Mutational study of a minibinder against YuaD

The target was the bacterial metal-sulfur cluster biosynthesis protein YuaD.

Target sequence: MDRERSGTVIAVCLSTRGGVPKYPQEQVTVGPYGVEGDYHYGAFRTSRRTGQTVPNLRQVSVCAREVYDELEAQLGVRVPPGGFSENVLVEGLGDLSDLEPGDLLRFAGGVEFEVTDQNVPCNNLMVYHPLVPRLVYGRRGIVGVVRATGTLRPGEVVTVVRGSEEVQVEAYGGSFYPERPLRVQWRDRWWDVRGILSQGKQPGRRLYVVLLEDDLHVMLCYYEGQDRWSLRSLRRTRS

Starting minibinder sequence: MEVSAREIRVAEEVVEEVREELRREGEEAIELFREIAHEARRARRRGNPERFIEKLIDLYLLLRILAADRGFDFSALDE

All structures and binding outcomes described here were predicted by computation rather than measured.

1. The E50Q/L56Y variant was predicted to perform worse against the target than the running best, at this point the starting design. In the binder's third helix, E50 had grazed target P32 and Y33, and L56 had rested against target F44. The variant could not be placed reliably, so its contacts were unknown. Tyrosine may have been too bulky beside F44, but its effect could not be separated from the loss of charge at position 50. Neither mutation was kept.

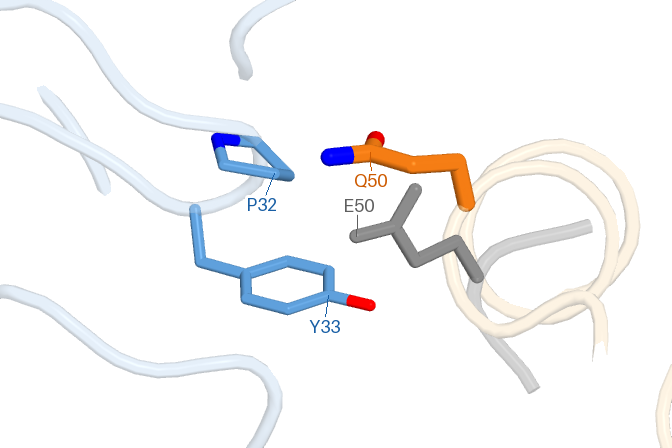
E50Q overlaid on the earlier design's pose near target P32 and Y33, with the old side chain gray, the new one orange and target residues blue. In every panel, a dashed line is a polar contact in that particular model; the text goes by what most predictions agree on, which may be fewer bonds.

2. E28D/D78E had no appreciable effect on predicted binding. Binder residue 28, in the second helix, still lay against target L197 after being shortened. In the fourth helix, D78 had only brushed target R58, and the longer glutamate added equally faint contacts with target R45 and R48. Elsewhere, binder D69 lost its packing with target K201, and binder E79 with target S47. Both mutations preserved charge without creating a firm new interaction, and neither was retained.

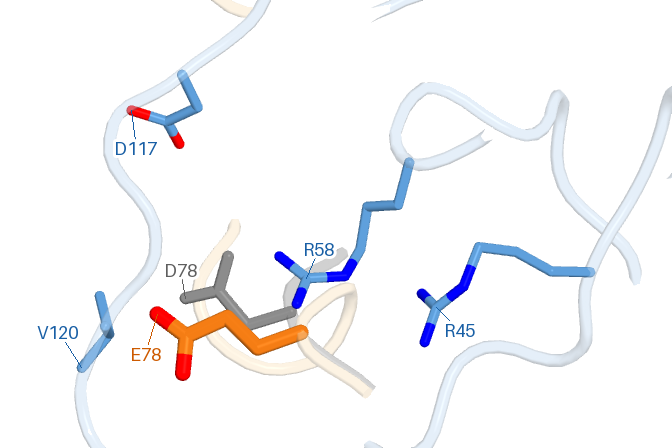
D78E with target R45, R58, D117 and V120.

3. The V14L/D78N variant bound the target better in the model and became the running best. In the first helix, V14 had skimmed target Q52 and T53, whereas the longer leucine packed against target P55. Binder N78 hydrogen-bonded to target R58, D117 and the backbone of Q118. A neutral amide both donates and accepts hydrogen bonds, which probably suited a site containing both charges. Binder E79 also gained a salt bridge to target R45, although binder Y60 and L61 lost their packing with target L57. Either mutation, or both, could have produced the gain.

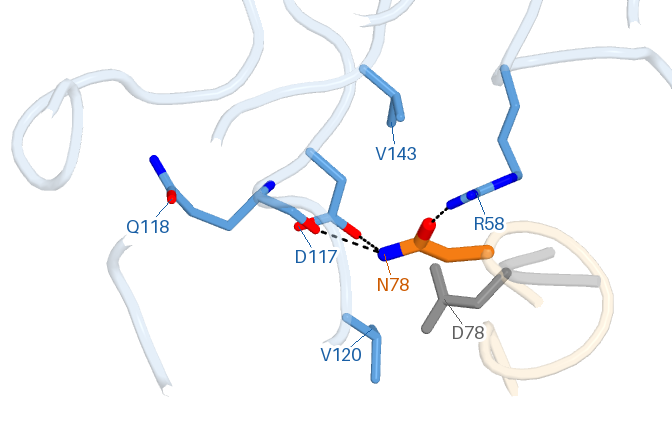
D78N with target R58, D117, Q118, V120 and V143.

4. Between V10L/I53N and the running best, the predicted advantage went to the running best. Binder V10 had lain against target T53, and binder I53 against target F44. No dependable pose emerged for the variant. Replacing isoleucine with a polar amide beside an aromatic ring plausibly cost hydrophobic packing, although this comparison did not isolate that change. The pair was discarded.

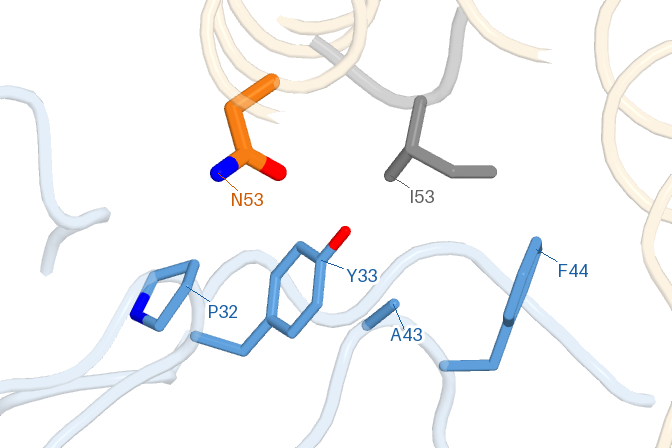
I53N overlaid on the earlier design's pose, with target P32, Y33, A43 and F44.

5. In terms of computed binding, E54N/D58S was a large step backward from the running best. Both binder acids had faced target R147 from the third helix, D58 forming a salt bridge and E54 making only marginal contact. With both neutralized, the binder's placement became uncertain. The result suggested that this arginine needed a negatively charged partner, and both acids were left in place.

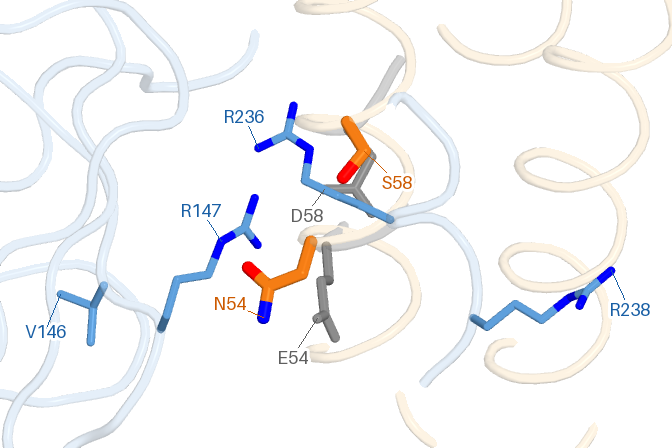
E54N/D58S with target V146, R147, R236 and R238.

6. Introducing E54W/L77R led to looser predicted binding. Binder E54 had been at the edge of target R147, while L77, in the fourth helix, had nestled against target V54 and L57. The model gave no trustworthy arrangement for the variant. A charged arginine would be expected to suit that nonpolar patch poorly, but exchanging an acid for a bulky indole near R147 may also have mattered. Neither mutation was carried forward.

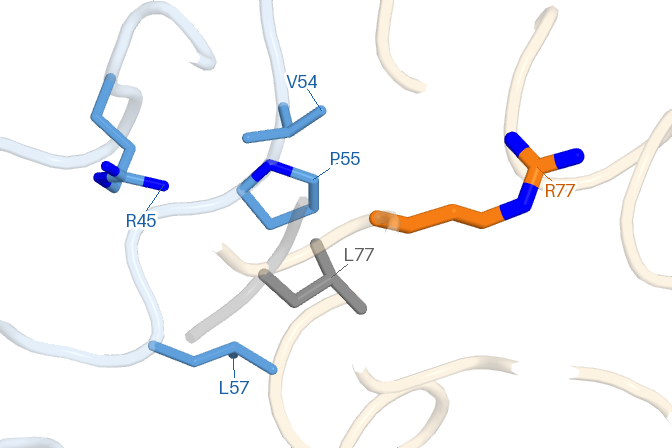
L77R overlaid on the earlier design's pose, with target R45, V54, P55 and L57.

7. Against the target, the I57V/R70K variant was computed to perform on par with the running best. At binder position 57, valine preserved the packing with target L57 and V145 despite being a carbon smaller. Binder R70, in a loop, had hydrogen-bonded to target S198, which lysine scarcely reached. Neither the extra carbon nor that bond appeared essential, and the running best stayed unchanged.

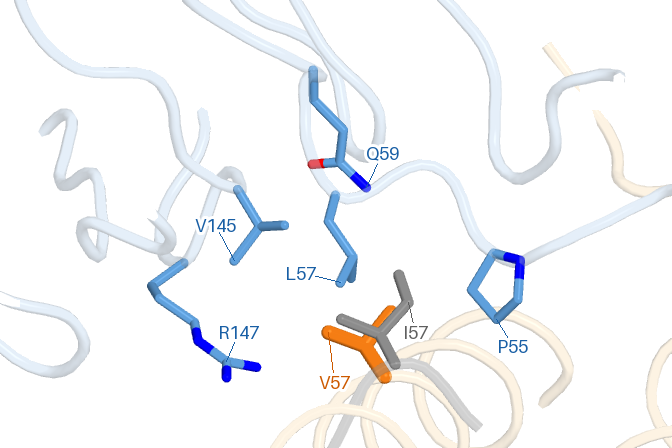
I57V with target P55, L57, Q59, V145 and R147.

8. F74W/E79D improved predicted binding, and both mutations were adopted. Binder F74, in the fourth helix, had made no consistent target contact, and tryptophan just reached target L57. At the binder's C-terminus, aspartate kept the salt bridge to target R45 and the hydrogen bonds to target S47 and the backbone of R48 and R49, while giving up packing with R49 and a backbone bond to target R58. Farther away, binder I65, L66 and A67 gained packing with target P101, L234 and Q202, respectively, and binder E35 lost a salt bridge to target R235. The local contacts did not readily explain the gain.

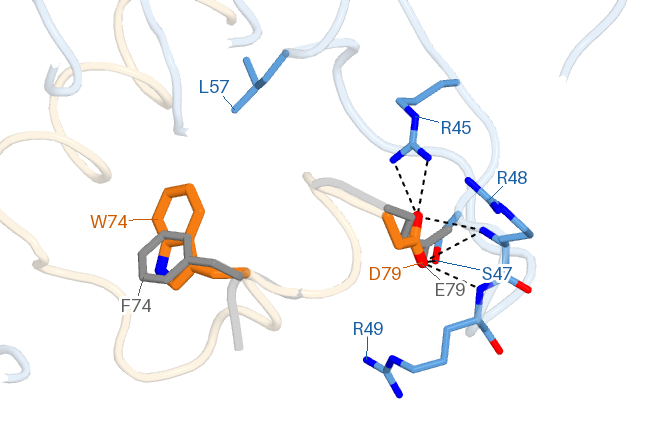
F74W/E79D with target R45, S47, R48, R49 and L57.

9. The I65L variant was predicted to bind the target better, and it became the running best. In the third helix, isoleucine had lain against target P101 and G102, whereas leucine met target M219. Moving the side chain's branch outward probably gave a better fit to the flexible, nonpolar methionine. Binder E54 also gained a salt bridge to target R147, and binder R64 a hydrogen bond to the backbone of target T116, although some packing with target E114 and L234 disappeared. As the only mutation, I65L could be credited with the improvement.

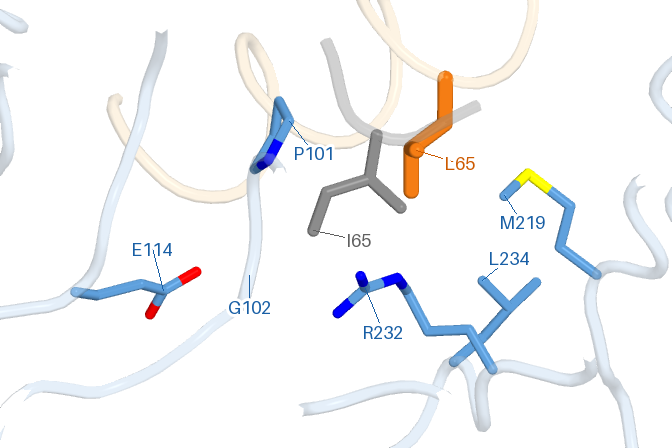
I65L with target P101, G102, E114, M219, R232 and L234.

10. When I36L was set against the running best, the running best held a large predicted advantage. Binder I36, in the second helix, had no persistent contact with the target. Leucine brushed target T237, and binder L56 gained packing with target F44, neither of which accounted for the loss. The altered branching may have disturbed the binder's own helix packing. Isoleucine was retained.

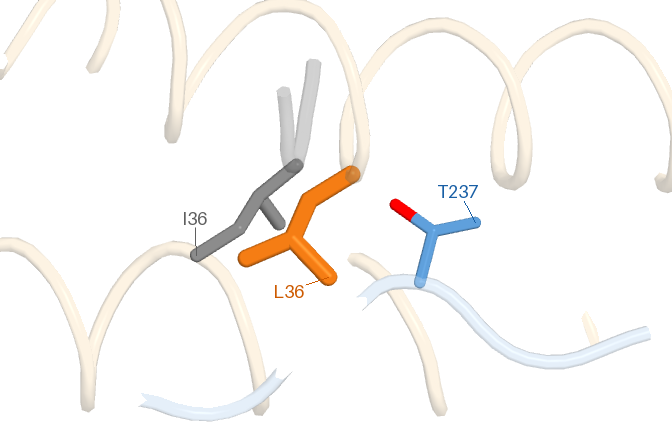
I36L with target T237.

11. In terms of modelled binding, V10L/S75E was an improvement over the running best, and the pair was kept. Binder L10 maintained valine's contact with target T53 and extended to target F44, against which binder L56 now also packed, while binder A11 no longer did. In the fourth helix, E75 replaced serine's hydrogen bond to target R49 with a salt bridge. Both the nonpolar reach and the charge pairing could have helped. Since V10L was tolerated here, I53N became the likelier cause of the loss in variant 4.

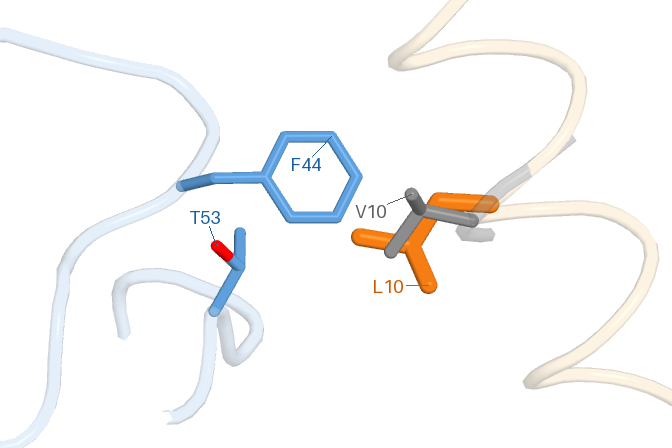
V10L with target F44 and T53.

12. With P49E/D58L introduced, predicted binding became much looser, and the variant was dropped. Binder P49, in the third helix, had lightly touched target Y33, and D58 had formed a salt bridge with target R147. No reliable pose showed what replaced these contacts, but leucine could not have maintained the ion pair. Together with variant 5, this pointed to a need for the acid at position 58, although it was never mutated alone.

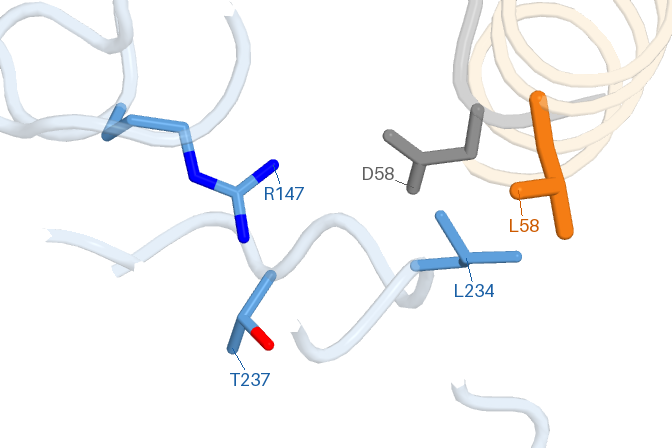
D58L with target R147, L234 and T237.

13. The L32Y/Y60W variant performed far worse than the running best in the predictions and was not kept. In the second helix, L32 had packed against target H217, and tyrosine spread onto target L197, V209, L234 and T237 as well. In the third helix, W60 added target V54 and L57 to the existing contact with P55. However, the binder shifted, its E54 losing the salt bridge to target R147 and its I57 losing packing with target L57 and V145. The larger rings seemed to gain local contact at the expense of the overall fit.

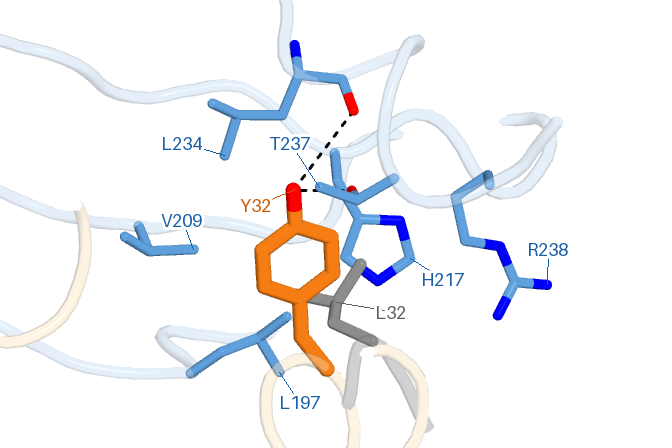
L32Y with target L197, V209, H217, L234, T237 and R238.

14. E7D/I30R greatly weakened predicted binding and was set aside. Binder residue 7, in the first helix, lay against target F44 before and after, while residue 30, in the second, had no lasting target contact in either form. Binder L14 even gained packing with F44. The contacts thus offered no explanation, though a charge in place of isoleucine might have unsettled the binder's fold.

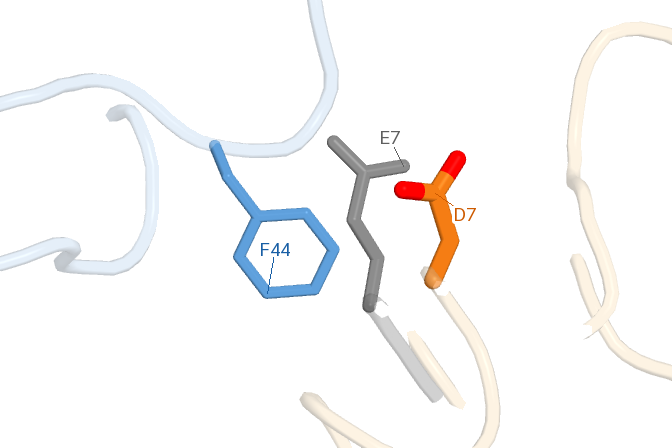
E7D with target F44.

15. The L32Y/E50I variant bound the target far worse in the model and was not adopted. Binder I50 packed against target P32, as glutamate had. Binder Y32 kept the contact with target H217 and added packing with target L234 and a hydrogen bond to the backbone of target R235. Meanwhile, binder E35 lost its salt bridge to R235, which was present again in the running best, and binder N78 lost a backbone hydrogen bond to target R58. Suspicion fell on the tyrosine shared with variant 13.

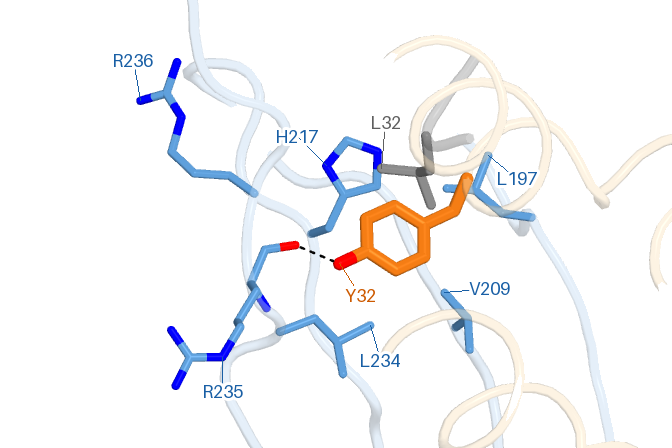
L32Y with target L197, V209, H217, L234, R235 and R236.

16. Between L32Y alone and the running best, the computed advantage lay heavily with the running best. Tyrosine exchanged leucine's packing against target H217 for a hydrogen bond to the backbone of target R235. The salt bridges from binder E35 to target R235 and binder E54 to target R147 were lost, as was the packing of binder I53 against target Y33. L32Y was therefore sufficient for a large loss. In every variant carrying it, contacts elsewhere gave way, suggesting that the ring could not be accommodated without disturbing the interface. Leucine stayed.

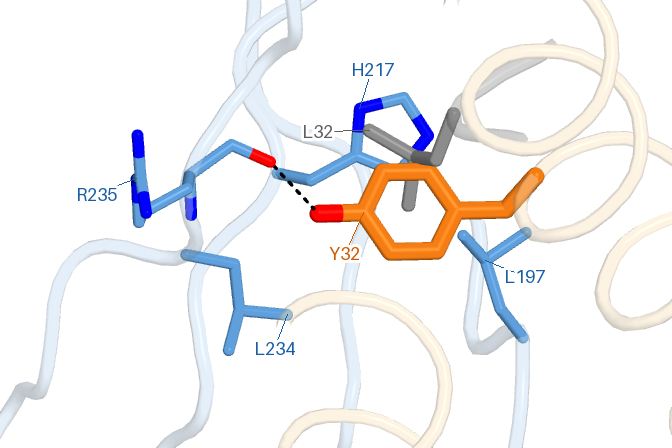
L32Y with target L197, H217, L234 and R235.

17. Introducing V18T/L77A gave much looser predicted binding, and the running best stood. Binder residue 18, in the first helix, made no stable target contact before or after. Binder L77 had rested on target V54 and L57, whereas alanine only skirted target R48, R58, N119 and C122 in a displaced pose. Binder I57 lost its packing with target L57 and V145, and binder E75 its salt bridge to target R49. Like variant 6, this suggested that L77 was a hydrophobic anchor, although V18T may have contributed.

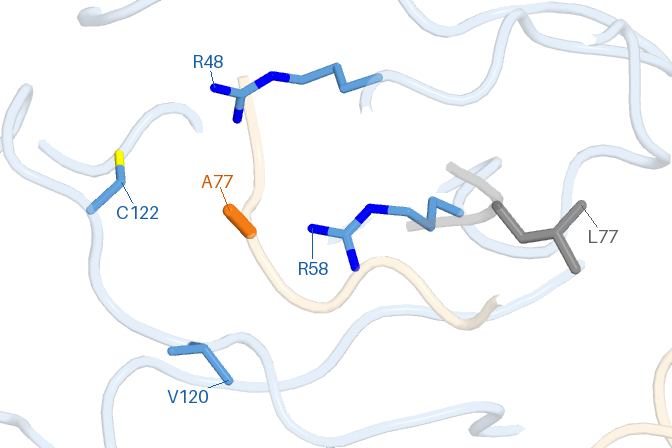
L77A, with the old binder overlaid on the new pose, beside target R48, R58, V120 and C122.

The best design overall was variant 11, which carried V10L/V14L/I65L/F74W/S75E/D78N/E79D. It was predicted to bind far better than the starting design, and its interface was modelled with confidence.

Final minibinder sequence: MEVSAREIRLAEELVEEVREELRREGEEAIELFREIAHEARRARRRGNPERFIEKLIDLYLLLRLLAADRGFDWEALND

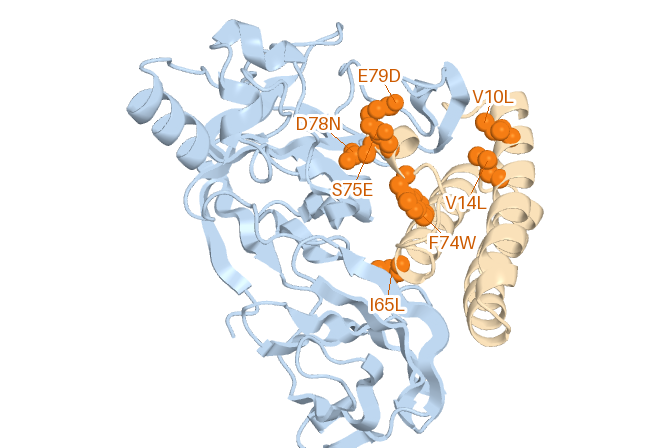
The whole final complex, with the target pale blue, the binder pale orange and the side chains that differ from the start as orange spheres.

The predictions favored a binder with well-fitted aliphatic side chains on the target's nonpolar patches. Binder L10, I53 and L56 gathered around target F44, binder L14 met target P55, and binder L77 covered target V54 and L57. Binder position 57 accepted isoleucine or valine against target L57 and V145. Shape mattered more at position 65, where leucine outperformed isoleucine beside target M219, and at position 32, where leucine was strongly preferred to tyrosine beside target H217.

The favored polar contacts mostly paired binder acids with target arginines: E54 and D58 with R147, E35 with R235, E75 with R49, and D79 with R45. Where target R58 lay next to D117, the best design presented a neutral amide, N78. Many of these preferences were inferred from contacts or paired mutations. The predictions argued most directly against tyrosine at binder position 32 and leucine at position 36, the latter showing that even a residue with little target contact could matter. Less directly, they argued against removing the acid at 58, making 53 polar, or placing a charged or very small side chain at 77.